Scientist: The target is the small ribosomal subunit protein bS6 from a Deltaproteobacteria bacterium, possibly just one domain of it: MRDYESMVLISPDLNPEEAKGVIEDLKRMITSAGGEVVRVEEWGLRDLAYPIKKKTKAYYFLLYFRAKAGFTAEYERNLELREDVLRYLTLRLEDGIPPAKGEEKACSTSTG

The starting binder is a nanobody, numbered sequentially rather than by an antibody scheme: QVQLVEYGGGSVQAGGYLRLSCVASGSTSGIYIMGWYRQAPGKERELVASITSSGSAKYADSVKGRFTISRDNAKNTVYLQMNSLKPEDTAVYYCAADDFSASGPEYWGQGTQVTVSS

A model of the two together, with the target as the first chain:
């Protein structure tokens, strides 16, 4: 099992419930493959500095999960096929998944 | 709009160290990746180090083990600790920020000169 983060930008054409539904589909894909979803951070609907597919806003979701090596290729293939996903990035976390922030954005420090 | 201001550049002898900082201001809550790029005279601007909001860092091969990037999200500040400096590290260092809407950074600082003499 390896730790991952995945930033997923979802079309503003969806309402908030529909956007969360896309994320629930991704969570099911992860758990069905024997993985574990540790946390999802919802950053909300935000203006984009640069338009993506003519959209000027996107829902930002940052997923933290554990999965077997090789799973992320299937995961990203699925994301690529979805019309409601504007952009994504999946990174392996070598230093583990950071703890949840309970109240405010707290300072964090990492070493490479 | 996001503004980036670099601090900490200067001149040092080979083997020395410097610590750069970059403070972001403006609409900073959507910034996912911050980082440092450098450009030496006659060369292309290159990534030195980057760090996500979660603390996941990436380094150019030429600086691995010598440079450390860190980030204070509460202060919207990114740092670059540069140890064991070499004359080849001489460049203008630019802070950059990225809300993940394009394939590269959308916001840049004015740059700070780092000069390493032998």
């Amino acid at each position: 099992m390896r730790d991952y983060e995945s930033m997923v930008l979802i079309s503003p054409d969806l309402n908030p419930e529909e956007a969360k539904g896309v994320i629930e589909d991704l969570k099911r894909m992860i758990t069905s493959a024997g993985g574990e979803v540790v946390r999802v951070e919802e950053w909300g609907l935000r203006d984009l500095a640069y338009p993506i597919k003519k959209k000027t806003k996107a829902y930002y979701f940052l997923l933290y999960f554990r999965a077997k090596a090789g799973f992320t290729a299937e995961y990203e293939r699925n994301l690529e096929l979805r019309e409601d996903v504007l952009r994504y990035l999946t990174l392996r976390l070598e230093d583990g998944i950071p703890p949840a922030k309970g109240e405010e954005k707290a300072c964090s420090t990492s070493t490479g | 709009q996001v503004q980036l201001v670099e601090y900490g550049g200067g001149s040092v002898q080979a083997g020395g160290y410097l610590r750069l900082s970059c403070v972001a201001s403006g609409s900073t809550s959507g910034i996912y990746i911050m980082g440092w790029y450098r450009q030496a005279p006659g060369k292309e601007r290159e990534l030195v180090a980057s760090i996500t909001s979660s603390g996941s860092a990436k380094y150019a091969d030429s600086v691995k083990g010598r440079f450390t990037i860190s980030r204070d999200n509460a202060k919207n500040t990114v740092y670059l600790q540069m140890n064991s400096l070499k004359p080849e590290d001489t460049a203008v260092y630019y802070c950059a920020a990225d809300d993940f809407s394009a394939s590269g950074p959308e916001y840049w600082g004015q740059g700070t000169q780092v000069t390493v003499s032998s």

How does it sit?

Colleague: All the structures and binding changes here are predictions, not measurements. The nanobody covers a set of target strands and a neighboring loop. Its CDR1 and CDR2 meet the target's Glu5, Trp43, Arg46 and Tyr64, while CDR3 runs from Met7, Leu9 and Arg87 through Leu89 to the loop around Ala49 and Tyr50. Each candidate is compared with the parent, the best design so far.

Scientist: What does F100W do? In CDR3, Phe100 rests against the target's Met7, Leu9, Arg87, Tyr88 and Leu89, and its backbone hydrogen-bonds to Arg87.

Colleague: It comes out far behind in the prediction, with no dependable placement of the nanobody. The larger indole may not fit this mostly hydrophobic site.

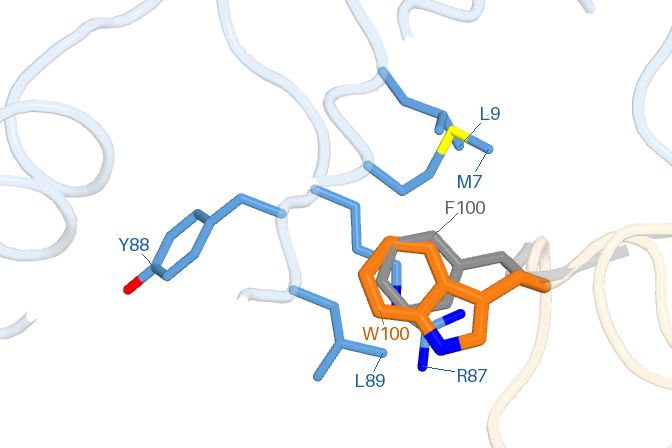
F100W beside target Met7, Leu9, Arg87, Tyr88 and Leu89, with the old side chain gray, the new one orange and the target's residues blue. These views use one predicted model apiece and draw its polar contacts as dashes; only those that persist from model to model count as bonds in the text.

Scientist: And F100I, against those same residues?

Colleague: That is predicted to be strongly deleterious, again without a reliable binding arrangement. Isoleucine is hydrophobic but branched, so the site probably needs the flat shape and reach of the phenyl ring too.

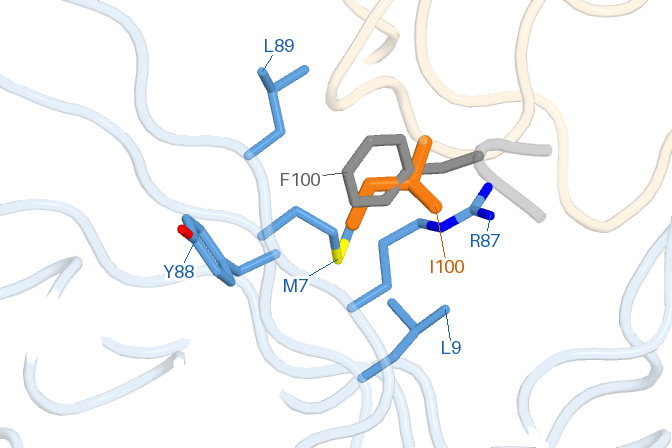
F100I with target Met7, Leu9, Arg87, Tyr88 and Leu89.

Scientist: In CDR2, Ser54 hydrogen-bonds to the target's Glu5 and touches Tyr64. How does S54Y fare?

Colleague: It falls far behind in the prediction, and the complex is too uncertain to read contacts from. A ring may need more room than this spot offers.

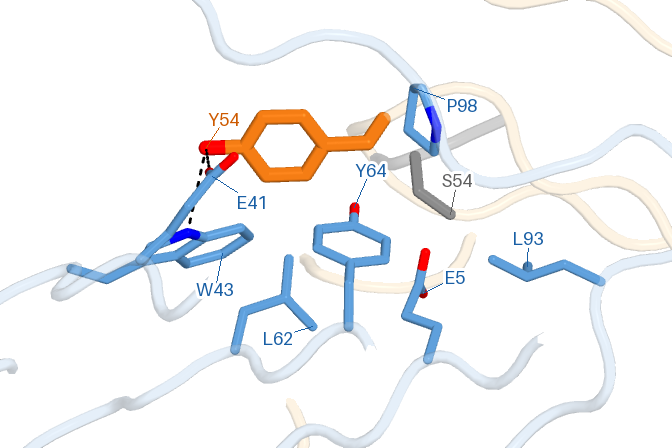
S54Y near target Glu5, Trp43, Tyr64 and Pro98.

Scientist: What about S54D, replacing the same serine beside Glu5 and Tyr64?

Colleague: The change is predicted to be severely deleterious and gives no trustworthy placement. Aspartate would put a negative charge next to Glu5, so repulsion plausibly adds to any crowding.

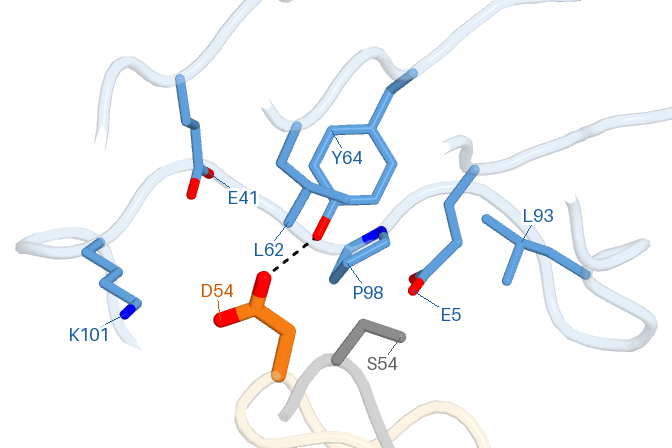
S54D near target Glu5, Glu41, Tyr64 and Lys101.

Scientist: Back to Phe100, in its site between Met7 and Leu89. What happens with F100E?

Colleague: This candidate comes out far behind in the prediction, with its position on the target unresolved. Despite the nearby Arg87, burying a carboxylate among methionine and leucines is probably costly. The starting design remains the parent.

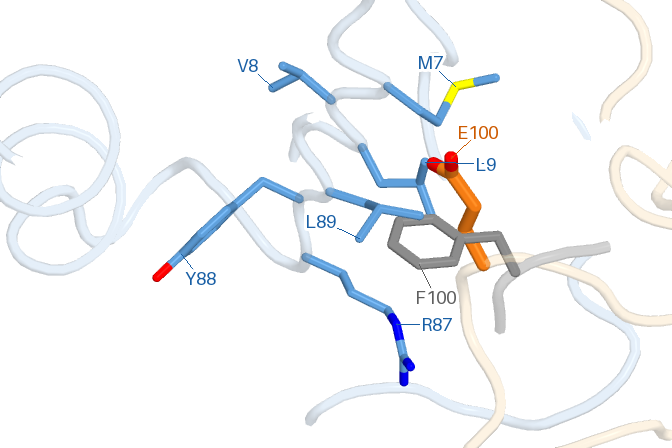
F100E laid onto the earlier design's pose, with target Met7, Leu9, Arg87 and Leu89.

Scientist: Gly30 in CDR1 only grazes the target's Trp43, Arg46 and Tyr60. What does G30M give?

Colleague: It comes out ahead in the prediction and becomes the parent. Met30 lies against Trp43, and its backbone hydrogen-bonds to Arg46, while the binder's Ser29 loses its bond to that arginine. The binder's Ser54 also gains contact with the target's Pro98. The likely benefit is a flexible, nonpolar chain covering the tryptophan.

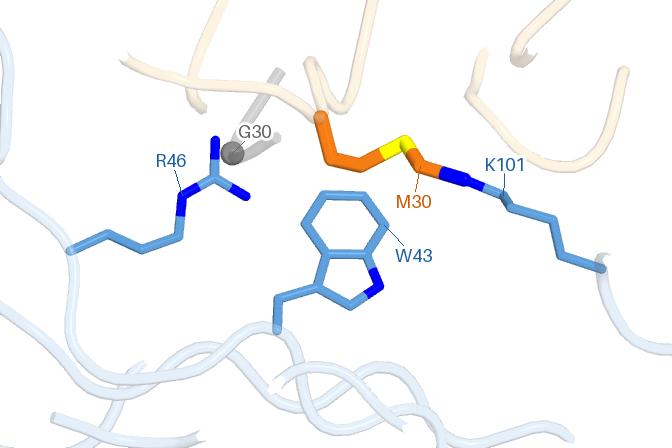
G30M with target Trp43, Arg46 and Lys101, the old binder laid onto the new pose.

Scientist: Tyr107 in CDR3 leans on the target's Ala49. How does Y107W compare?

Colleague: It is predicted to be deleterious, so Tyr107 stays. Tryptophan still reaches only Ala49. The binder's Ser29 and Asp99 gain hydrogen bonds, but Met30 loses its hold on the target's Trp43 and Arg46, and the binder's Ser53 leaves Trp43. The bigger ring may shift the nanobody at the expense of those contacts.

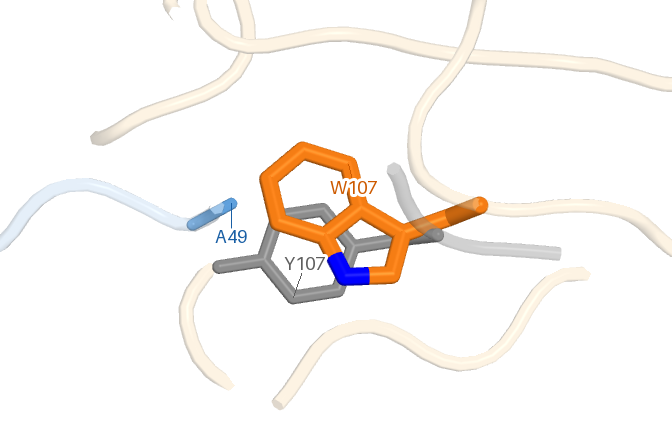
Y107W beside target Ala49.

Scientist: Take S54I with S101D. Ser54 meets the target's Glu5, Tyr64 and Pro98. Ser101, in CDR3, touches Leu48 and hydrogen-bonds to the backbone of Tyr50.

Colleague: Together they come out far behind in the prediction, leaving no credible model of the complex. Isoleucine could crowd its neighbors, and aspartate could sit badly against the target's loop, but the blame can't be divided.

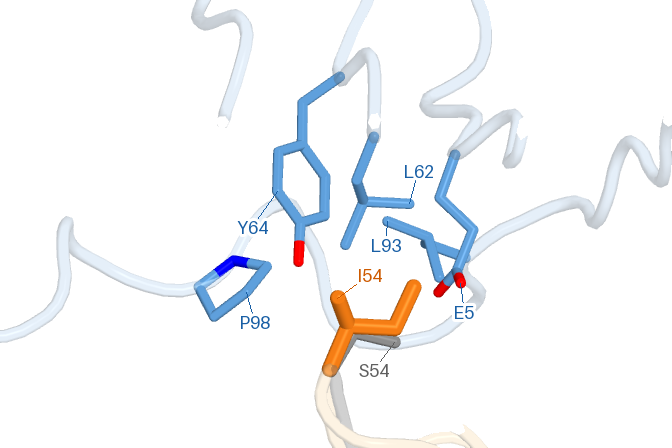
S54I laid onto the earlier design's pose, with target Glu5, Tyr64 and Pro98.

Scientist: What of M30G with S103G? Met30 holds the target's Trp43 and Arg46, and Ser103 in CDR3 just brushes Arg87.

Colleague: The pair is predicted to be strongly deleterious. Both glycines make only marginal contact, although the binder's Ser29 regains its bond to Arg46. Uncovering Trp43 fits the earlier result, and an extra glycine may loosen CDR3, though S103G is not seen alone. The parent keeps Met30.

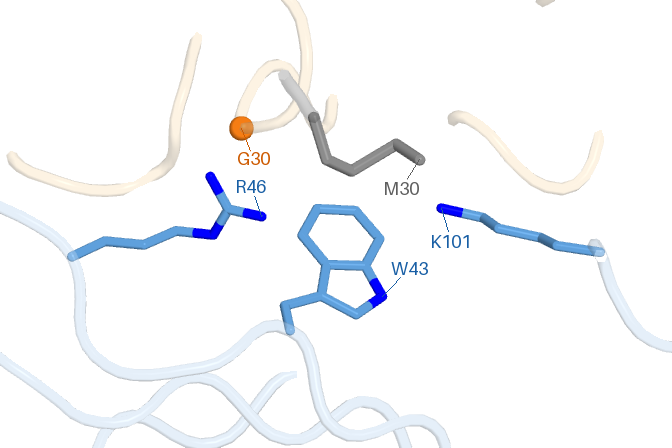
M30G with target Trp43, Arg46 and Lys101.

Scientist: And S54G? The serine still has its hydrogen bond to Glu5 and its contacts with Tyr64 and Pro98.

Colleague: That is predicted to be beneficial, and it is carried forward. Gly54 gives up the hydrogen bond and only skims the target. The binder's Ser56 now reaches the target's Leu91, while its Glu106 loses contact with Tyr50. Removing the side chain may let CDR2 settle more comfortably, which would also explain the trouble with larger residues here.

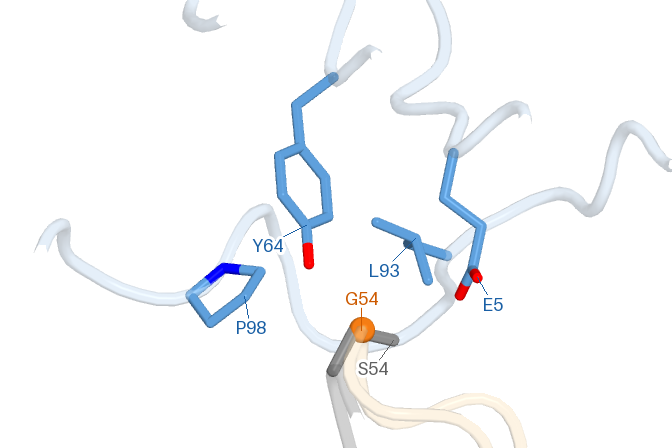
S54G with target Glu5, Tyr64, Leu93 and Pro98.

Scientist: How about S53Y with E106Q? Ser53 in CDR2 touches the target's Trp43, and Glu106 in CDR3 touches Ala49.

Colleague: This candidate comes out ahead in the prediction, and both changes enter the parent. Tyr53 spans Trp43 and Leu62, while Gln106 keeps the Ala49 contact without the charge. Broader hydrophobic coverage is a reasonable explanation, but neither change can be credited separately.

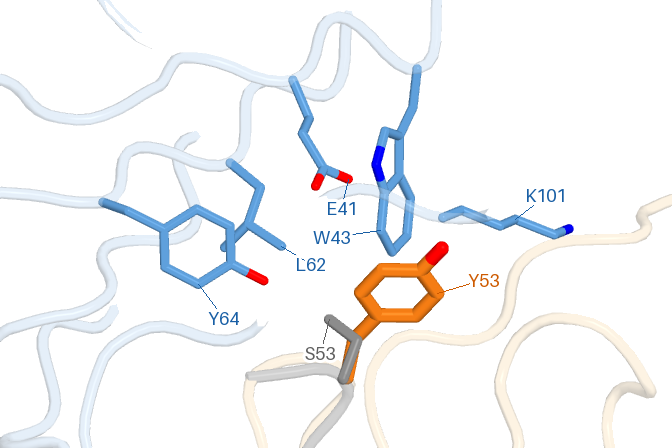
S53Y with target Glu41, Trp43, Leu62 and Tyr64.

Scientist: Ser101 now nestles against the target's Leu48, Tyr50 and Ile52, hydrogen-bonding to the Tyr50 backbone and, through its own backbone, to Arg87. What does S101P do?

Colleague: The prediction puts it far behind. Proline contacts Met7, Arg87 and Leu89 instead. The binder's Phe100 and Ala102 lose their backbone bonds to Arg87, and its Asp99 trades a bond to the Ala49 backbone for a salt bridge with Arg46. Proline lacks a hydroxyl and restricts the backbone, so it probably reshapes CDR3.

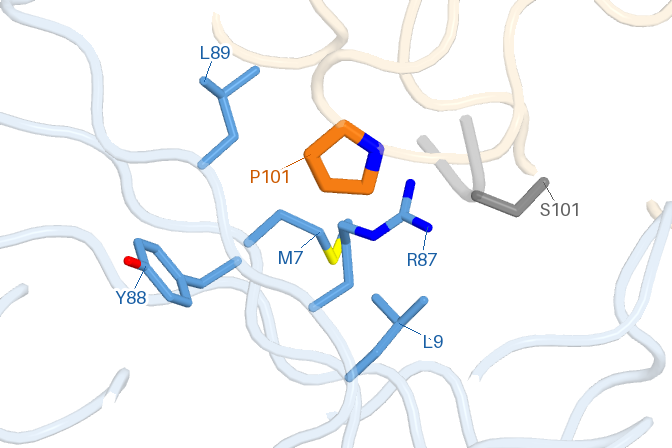
S101P with target Met7, Arg87 and Leu89, the old binder laid onto the new pose.

Scientist: Its neighbor Ala102 sits on the target's Tyr50, with a backbone hydrogen bond to Arg87. What about A102Y?

Colleague: It is predicted to be neutral, so alanine stays. Tyrosine keeps both interactions and finds no new partner, suggesting that there is room for a ring but little use for one.

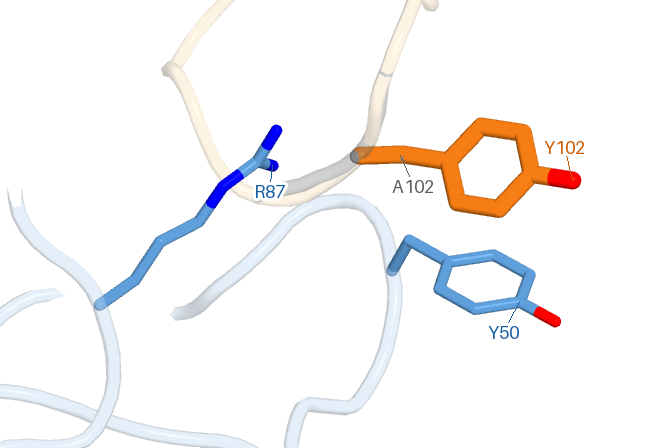
A102Y with target Tyr50 and Arg87.

Scientist: Thr28 in CDR1 makes only glancing contact with the target's Arg46. And T28A?

Colleague: That comes out about level in the prediction and isn't kept. Alanine is equally peripheral, so this side chain seems to contribute little.

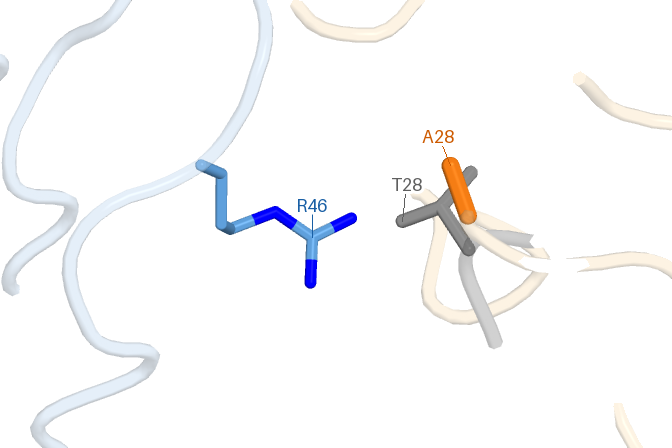
T28A beside target Arg46.

Scientist: Consider Y53R with G54S. Tyr53 covers the target's Trp43 and Leu62, while Gly54 lightly skirts Glu5, Tyr64, Leu93 and Pro98.

Colleague: The combination is predicted to be strongly deleterious. Arg53 keeps Trp43 but misses Leu62, and Ser54 recovers its Glu5 bond and its contacts with Tyr64 and Pro98. The binder's Ser101 gains a bond to the Ala49 backbone but slips off Tyr50, as Met30 does from Trp43 and Ser56 from Leu91. Serine already trails glycine in the predictions, and losing the ring may add to the cost.

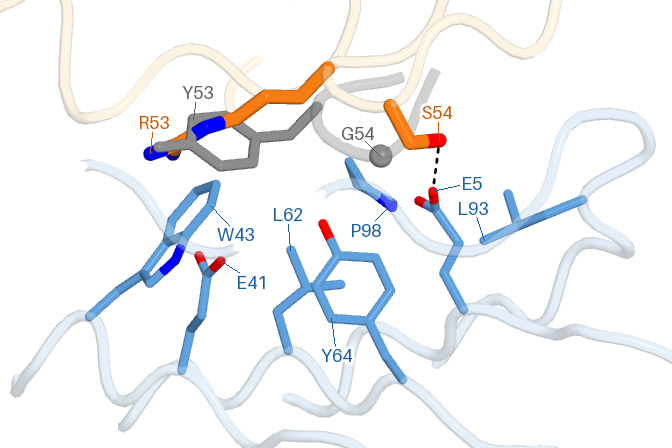
Y53R and G54S with target Glu5, Trp43, Leu62 and Tyr64.

Scientist: What does G54R do, starting from that same lightly touching glycine?

Colleague: It comes out far behind in the prediction. Arginine forms a salt bridge with the target's Glu41 and lies against Tyr64, Pro98 and Lys101, but it also approaches the like-charged Arg39. The binder loses its Tyr53 contact with Leu62, its Ser56 contact with Leu91 and its Asp99 bond to the Ala49 backbone. Bulk and repulsion apparently outweigh the salt bridge.

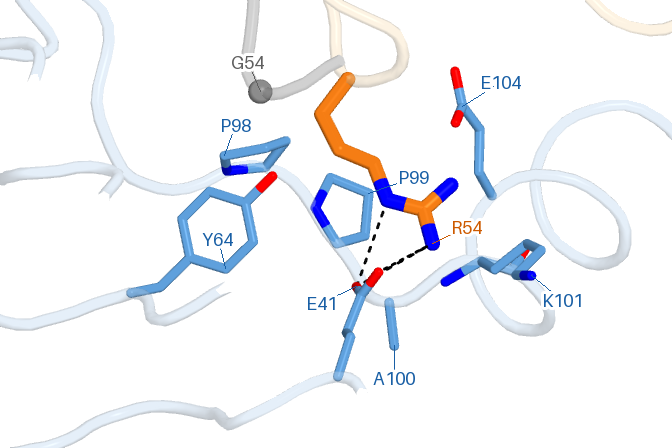
G54R with target Glu41, Tyr64, Pro98 and Lys101.

Scientist: Which design is best overall?

Colleague: The one carrying G30M, S53Y, S54G and E106Q. It comes out far ahead of the start in the prediction, with a confidently modelled interface. Its sequence is: QVQLVEYGGGSVQAGGYLRLSCVASGSTSMIYIMGWYRQAPGKERELVASITYGGSAKYADSVKGRFTISRDNAKNTVYLQMNSLKPEDTAVYYCAADDFSASGPQYWGQGTQVTVSS

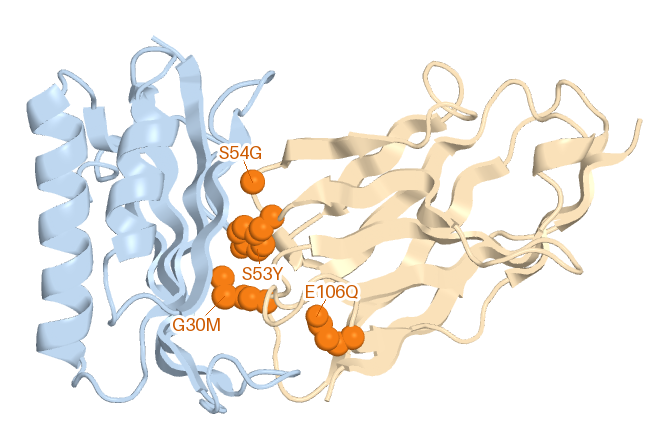
The whole final complex, with the target pale blue, the binder pale orange and the side chains that differ from the start as orange spheres.

Scientist: So what does this target want from a binder?

Colleague: The predictions favor phenylalanine at binder position 100, against the target's Met7, Leu9 and Leu89, and a CDR3 backbone that hydrogen-bonds to Arg87. Ser101 and Asp99 secure the target's loop backbone, with Tyr107 alongside. Around the target's Trp43, they favor nonpolar cover from Met30 and probably Tyr53, the latter arriving together with Gln106. The binder's Tyr32 and Thr52 supply hydrogen bonds to Glu5, and position 54 does best as glycine, with Ser56 reaching Leu91. Positions 28 and 102 tolerate the changes tried. The predictions argue against bulk or charge at 54, tryptophan, isoleucine or glutamate at 100, proline at 101 and a larger ring at 107.